# Designing a minibinder against small ribosomal subunit protein bS6

The target was small ribosomal subunit protein bS6 from unclassified Actinomycetota.

Target sequence: MNKYELMLMLHPETAEERQAEIQARLRSTIEDGKGTIIGLDDWGRRKLAYEIKGQTDGLYSVHTFSAGPETLAEVERQLGITDEVMRFMTTRPPVRSPKPE

Starting binder: GEEEEEELEEIEEIAEEYLEQLEEIKEEALKRAGGKNTVMLLFLFENFKEYVEDFLASAKDMSFTVKEAELEDMKGAFENLKEQIEEVLERAQ

Folding the sequences together gives this model.
Amino acid sequence: MNKYELMLMLHPETAEERQAEIQARLRSTIEDGKGTIIGLDDWGRRKLAYEIKGQTDGLYSVHTFSAGPETLAEVERQLGITDEVMRFMTTRPPVRSPKPE
Amino acid sequence: GEEEEEELEEIEEIAEEYLEQLEEIKEEALKRAGGKNTVMLLFLFENFKEYVEDFLASAKDMSFTVKEAELEDMKGAFENLKEQIEEVLERAQ
Repeated sequence: MNKYELMLMLHPETAEERQAEIQARLRSTIEDGKGTIIGLDDWGRRKLAYEIKGQTDGLYSVHTFSAGPETLAEVERQLGITDEVMRFMTTRPPVRSPKPE
Repeated sequence: GEEEEEELEEIEEIAEEYLEQLEEIKEEALKRAGGKNTVMLLFLFENFKEYVEDFLASAKDMSFTVKEAELEDMKGAFENLKEQIEEVLERAQ
């Protein structure tokens, strides 16, 4: 189990019901994989970063959770095929050094 | 000509200075964030870095007027980046 932060960017005109459906599916996938939802920071509609090759206007949220690597892969797969998801990015919190096994 | 090559080198030096400043700001911002909202910070840093690298890759094909306009846009984007970083850091409290 690792702690992850996932940035989710949805199309800016995604209806609230659809947003709720996407977030509920994300939660269900994590919990079905024995993970835990740690937090949600909902930024709302923002125009972040400089627009290079696409839109940076969207509905932004940061989802913090714990999951195994297989569960994270399934989360990313599901987001990758969800029409309203314009972009997502996942990172692990930094550690000072790798923990020995 | 020779003038265009000299102007291209100056523009590339200015753009590379932004990359250096970006790395300094990145190190400070990540330290200040204390492990919170790291994904947002990394998204902002990567986005600006890609912007500068894309500019540098295409600069040889730009007219002087286009290069100047793009560099002025980059200056504005860098100021906007700094404001967005502060917003992320405030939310990480």

Every structure and outcome here was computed, and none was measured.

## M40Q

The M40Q candidate underperformed the starting design in silico. In the binder's second helix, methionine had nestled among target M7, W43, Y60 and V62, whereas glutamine kept only W43 and V62. A polar amide probably suited this greasy patch poorly, and the starting sequence remained the working design.

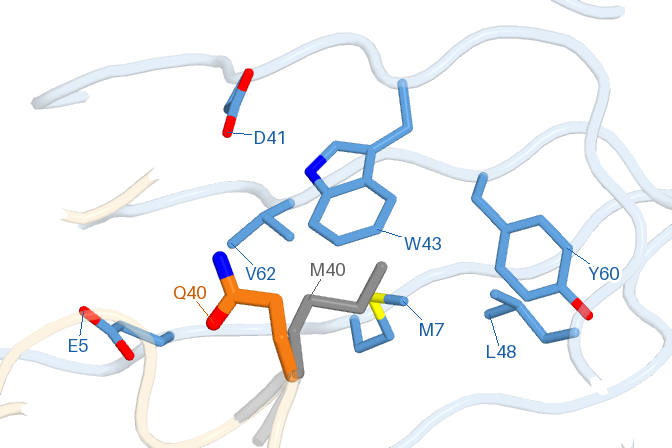
M40Q near target M7, W43, Y60 and V62, with the old side chain gray, the new one orange and target residues blue. These views use one predicted model apiece and draw its polar contacts as dashes; the description keeps to bonds found in a majority of the models.

## V88W

Computed binding went down with V88W, in the third helix. Tryptophan leaned on target W43 just as valine had, while binder M40 lost target M7. The larger ring may have disturbed nearby packing, and valine stayed.

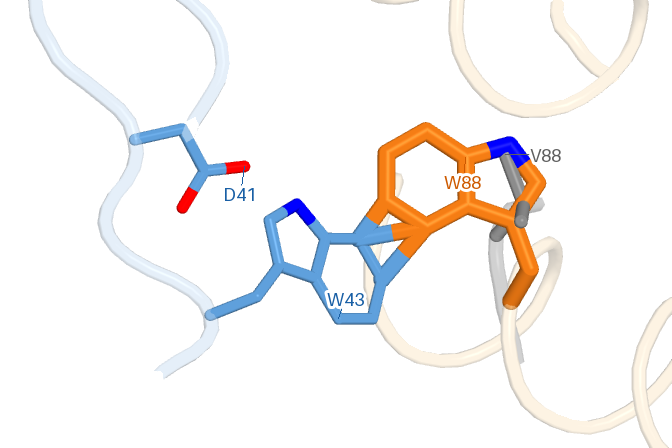
V88W beside target D41 and W43.

## L44E

L44E outperformed the working design in silico and was carried forward. Leucine, in the second helix, had rested against target A49; glutamate formed a salt bridge with target R46 and a hydrogen bond to Y60. The binder shifted, giving up backbone hydrogen bonds to target E5 while its F43 reached target M9. Polar partners for the carboxylate plausibly favored this new position.

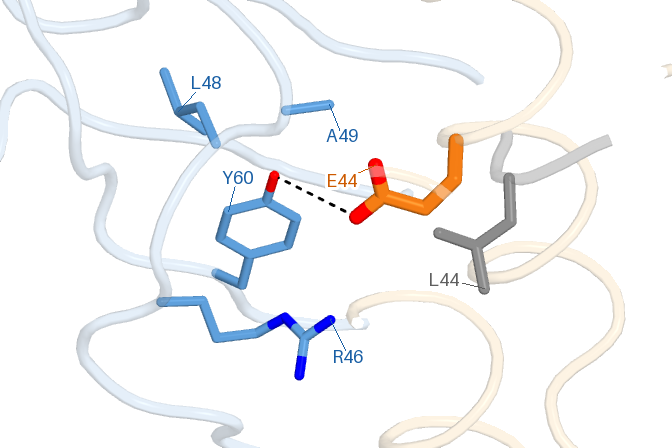
L44E with target R46, A49 and Y60.

## F48L, E50D and R91Q

Together, F48L, E50D and R91Q sent computed binding sharply down and were dropped. Binder position 48 still only grazed target Y50, and aspartate preserved the salt bridge to target R87. Glutamine at 91 lost arginine's salt bridge to target D41, and binder E44 lost target Y60. No single mutation could be blamed.

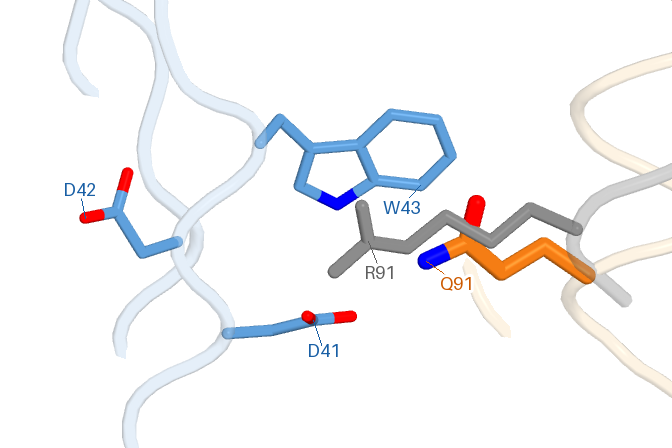
R91Q near target D41, D42 and W43.

## N37R, V39L and N47Y

The candidate combining N37R, V39L and N47Y underperformed badly in silico and was set aside. Arginine, in the loop before the second helix, lost asparagine's contact with target W43. Leucine traded target E5 for T91, and tyrosine lay against target L48, Y50 and R87 without asparagine's hydrogen bonds. The binder also moved, perhaps to accommodate the bulkier side chains.

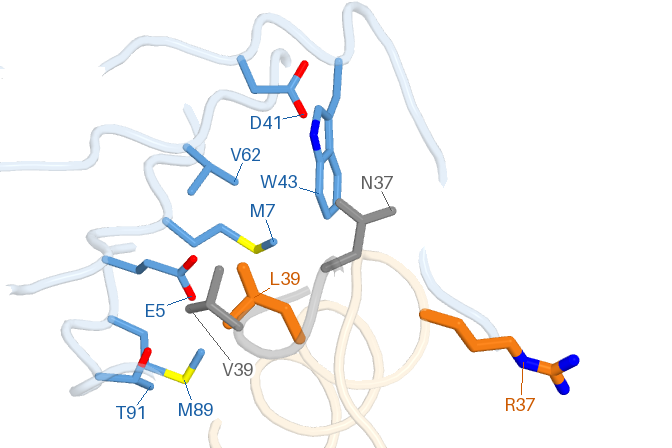
V39L and N37R near target E5, M7, W43, V62 and T91.

## E87V

E87V was expected to hurt binding and was not kept. The third-helix glutamate had formed a salt bridge with target R46, which valine merely brushed. Losing the charge pair was the likely cost.

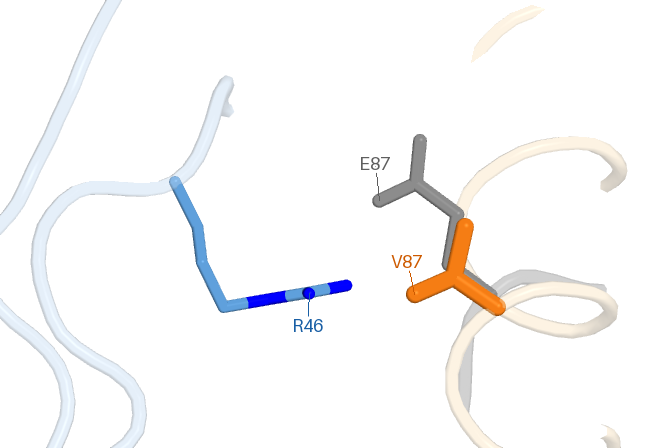
E87V beside target R46.

## Y51M

With Y51M, computed binding fell, so tyrosine stayed. Both side chains touched target Y50, but with methionine, binder F43 lost target F88 and M89, and binder E44 lost target Y60. Tyrosine may have helped hold the second helix in place.

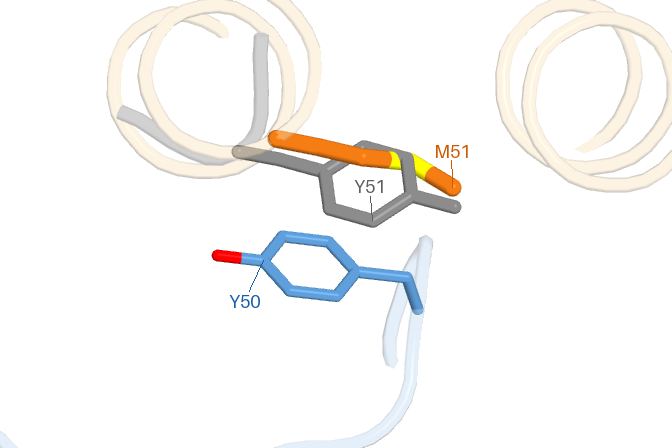
Y51M beside target Y50.

## Q84I

Q84I raised computed binding and joined the working design. Glutamine, in the third helix, had hydrogen-bonded to target R46 and the backbone of K47; isoleucine instead settled against target L48 and A49. Nonpolar contact with this loop apparently outweighed those bonds and the salt bridge between binder E44 and target R46, which also disappeared.

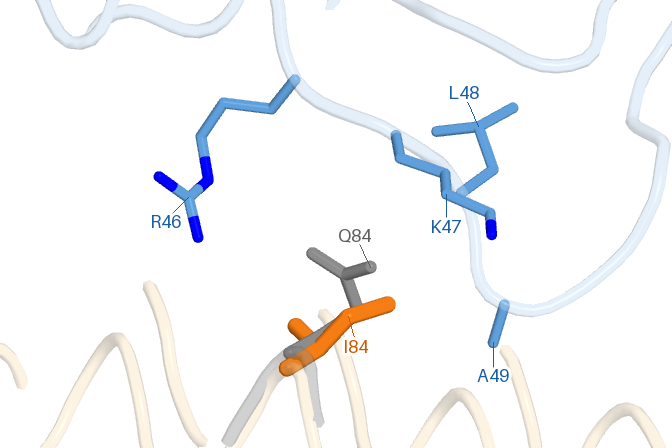
Q84I alongside target R46, K47, L48 and A49.

## E87W

The E87W candidate underperformed in silico and was discarded. Tryptophan lay against target W43 and R46 but could not replace glutamate's salt bridge. As with valine, the result suggested that negative charge mattered beside this basic stretch of the target.

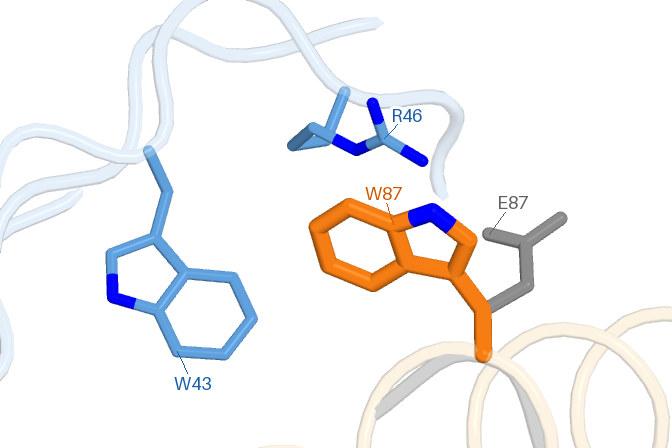
E87W with target W43 and R46.

## V39I, E44L and L81I

Computed binding dropped steeply with V39I, E44L and L81I, and none was retained. Isoleucine at 39 added target M89, T90 and T91 and a backbone hydrogen bond to E5, while isoleucine at 81 reached target Y50. Leucine at 44, however, lost the hydrogen bond to target Y60, and binder F43 lost target M9 and F88. Undoing the earlier L44E gain was a plausible cause, though it was not isolated.

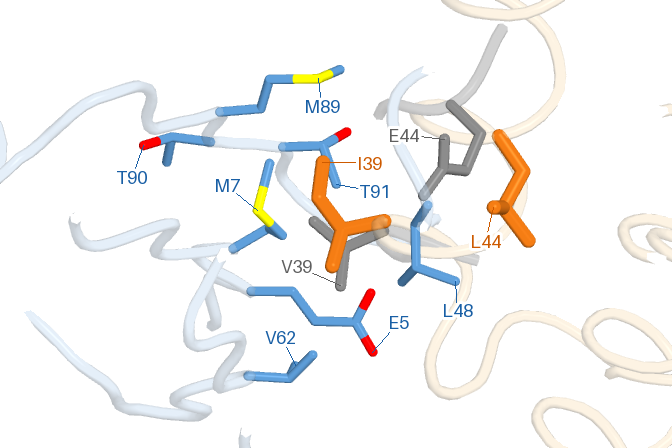
V39I and E44L near target E5, M7, L48, V62 and T91.

## E46L, E50Y and Y51S

E46L, E50Y and Y51S, all in the second helix, were expected to hurt considerably and were rejected. Position 46 lost target M89 and position 50 its salt bridge to target R87, with neither finding a lasting replacement. Serine still touched target Y50, but offered far less surface than tyrosine. Their separate effects remained unknown.

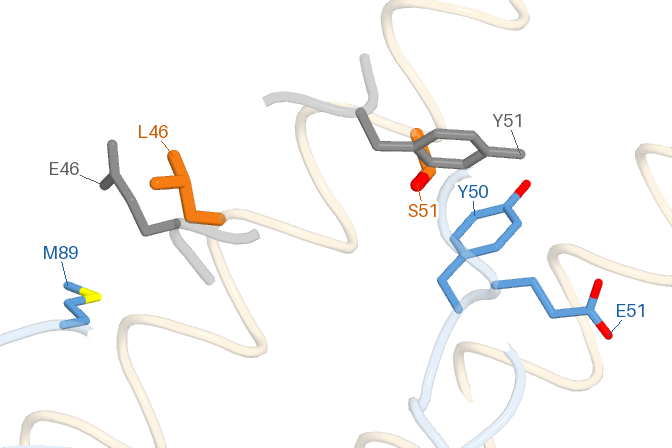
Y51S and E46L near target Y50 and M89.

## G35V, Y51F and N80H

The working design far outperformed the G35V, Y51F and N80H candidate in silico, and so stood. The loop valine gained firmer contact with target P94, and phenylalanine kept target Y50. Histidine hydrogen-bonded to the backbone of target K47, where asparagine had bonded to A49. Binder N47 also lost its backbone bond to target Y50, hinting at a looser hold on that loop.

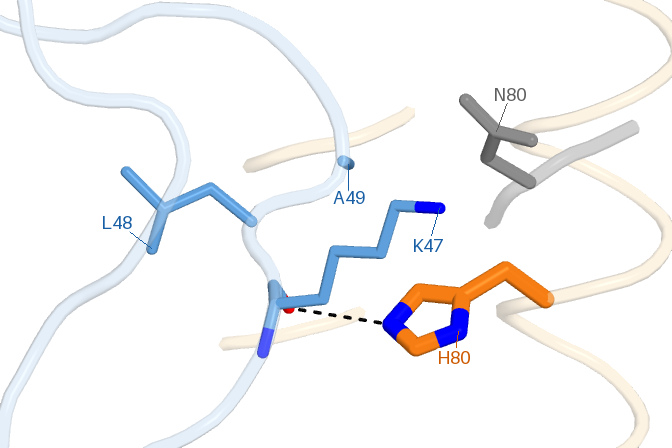
N80H beside target K47, L48 and A49.

## E44D, F48Y and E50G

A large fall in computed binding followed E44D, F48Y and E50G, which were not adopted. The shorter aspartate paired with target R46 instead of Y60, and neither position 48 nor 50 held a stable target contact. Binder F43 lost target M9 and F88. Glycine may also have destabilized the helix.

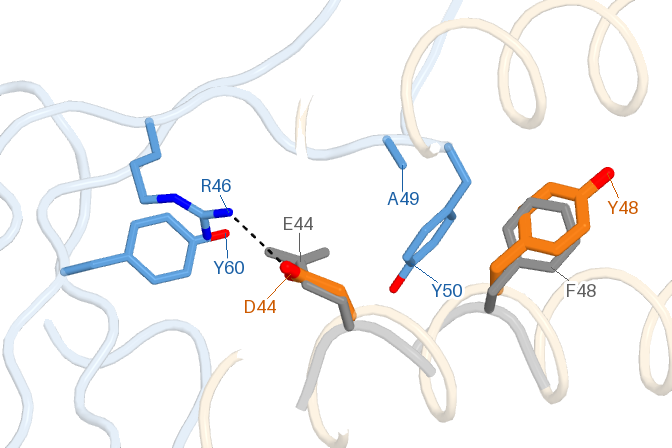
E44D and F48Y near target R46, Y50 and Y60.

## E44D, E46V and F48L

E44D, E46V and F48L underperformed by a wide margin in silico, leaving the working design unchanged. Valine kept target M89, and leucine skimmed target Y50 as phenylalanine had. Aspartate again exchanged target Y60 for R46, and binder F43 again lost target F88. Glutamate's extra reach might have mattered, but aspartate was never tried alone.

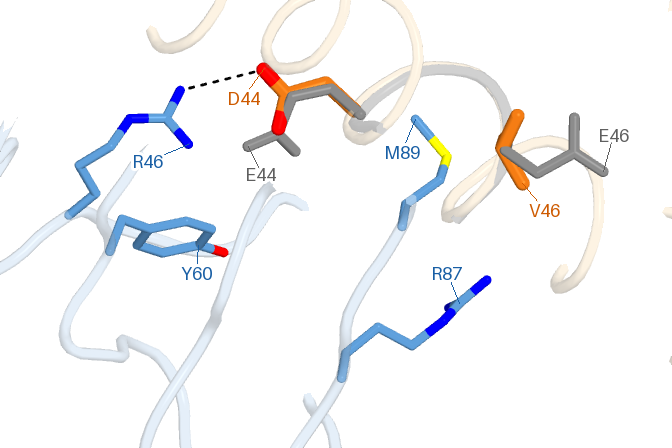
E44D and E46V near target R46, Y60 and M89.

## T38V, F43Y and V88W

T38V, F43Y and V88W were expected to hurt severely and were abandoned. The model could not place this binder reliably, so its contacts could not be read. Previously, binder T38 had touched target P94, V88 had touched target W43, and F43 had sat among target M7, M9, Y60, R87, F88 and M89. Burying a hydroxyl there could have been costly, and V88W had already underperformed alone.

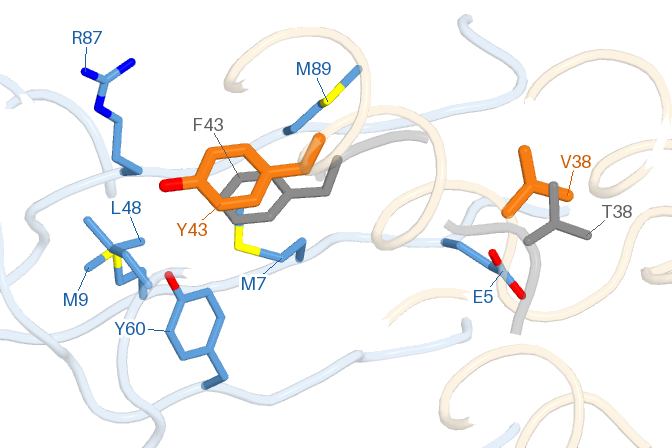
F43Y and T38V with target E5, M7, M9, Y60, R87 and M89.

## V39I, F48Y and E50L

Computed binding went up with V39I, F48Y and E50L, and all three entered the working design. Isoleucine kept valine's contacts with target E5, M7 and V62 and added L6 and T91. Tyrosine only grazed target Y50, and leucine gave up the salt bridge to target R87, showing it to be dispensable here. Fuller packing at 39 may have contributed, but V39I and F48Y had each appeared in an underperforming candidate, and no mutation could be credited individually.

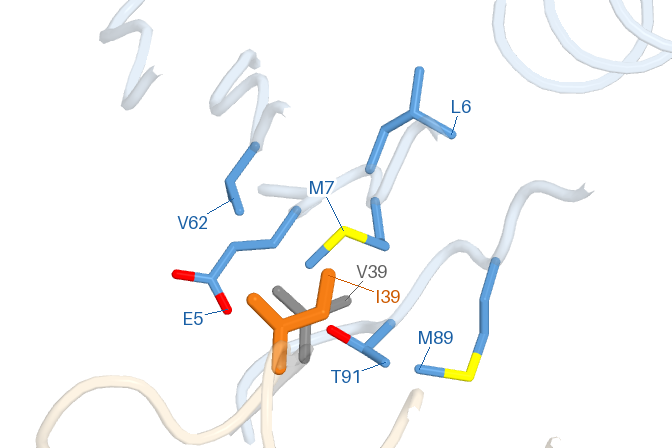
V39I among target E5, L6, M7, V62 and T91.

## F43L

F43L alone made computed binding plunge, so phenylalanine stayed. Leucine retained target M7 and M89 but lost M9, Y60, R87 and F88. The broad aromatic ring seemed necessary to span this part of the target's sheet.

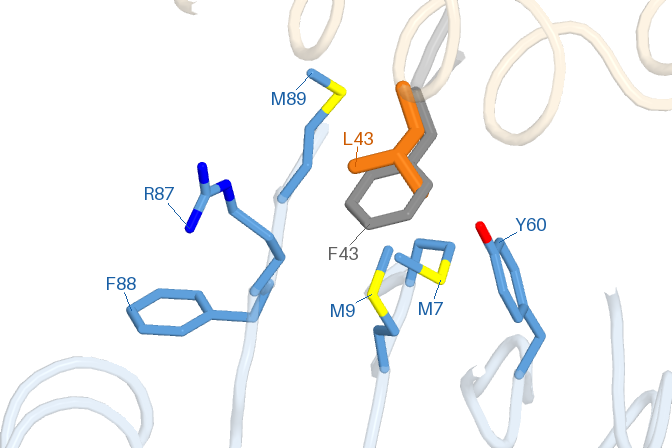
F43L among target M7, M9, Y60, R87, F88 and M89.

## L42M

L42M left computed binding essentially unchanged and was not taken up. Leucine had only skimmed target M89 and T91, and methionine skimmed M89, consistent with a tolerant position at the rim of the interface.

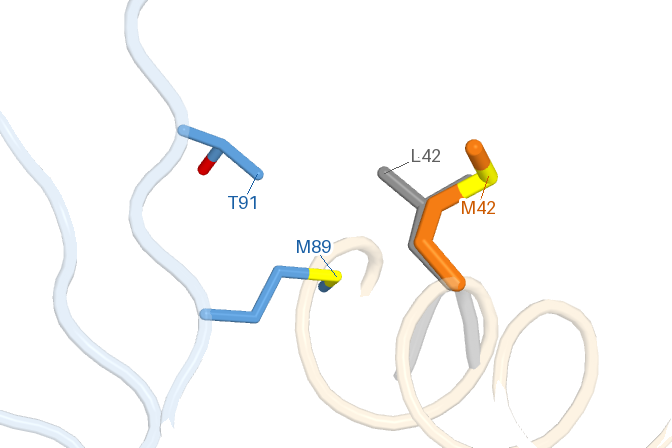
L42M near target M89 and T91.

## E83D

E83D was expected neither to help nor to hurt, and glutamate stayed. Its salt bridge from the third helix to target K47 vanished with the shorter aspartate. That pair probably contributed little, perhaps because binder E87 also paired with K47.

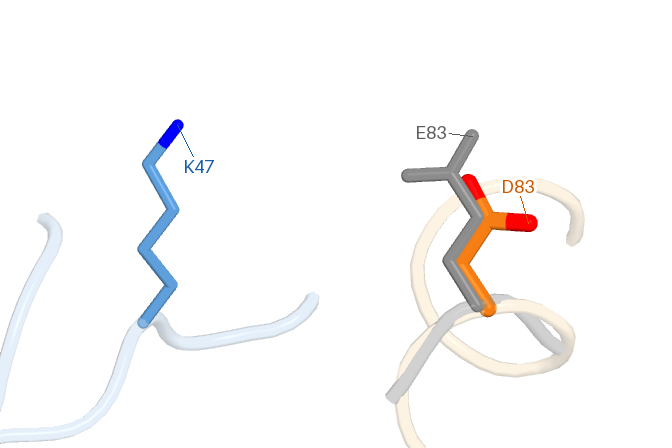
E83D beside target K47.

## What the predictions favor against bS6

The best design carried V39I, L44E, F48Y, E50L and Q84I. It far outperformed the starting binder in silico, with a confidently modelled interface.

Final binder: GEEEEEELEEIEEIAEEYLEQLEEIKEEALKRAGGKNTIMLLFEFENYKLYVEDFLASAKDMSFTVKEAELEDMKGAFENLKEIIEEVLERAQ

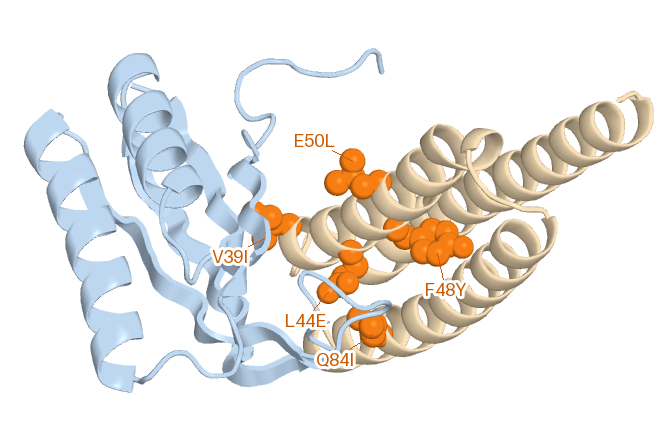
The final complex, with the target pale blue, the binder pale orange and side chains that differ from the start as orange spheres.

The predictions favored a nonpolar core against the target's sheet, around M7, M9, Y60, V62 and M89. Binder F43 was central to it, supported by methionine at 40 and a branched residue at 39. Beside that core, glutamate at 44 offered a hydrogen bond to target Y60.

Along the target's loop, they favored isoleucine at binder position 84 against L48 and A49, and tyrosine at 51 against Y50. Binder N47 and N80, changed only in combinations, hydrogen-bonded to the loop's backbone. Position 87 preferred glutamate near target R46 and K47, and 88 preferred compact valine over tryptophan beside target W43.

The changes to avoid were shrinking binder F43, putting a polar amide at 40, enlarging 88 and removing the charge at 87. Salt bridges were not equally valuable: those from binder positions 50 and 83 could be given up, and the predictions favored protecting the core packing first.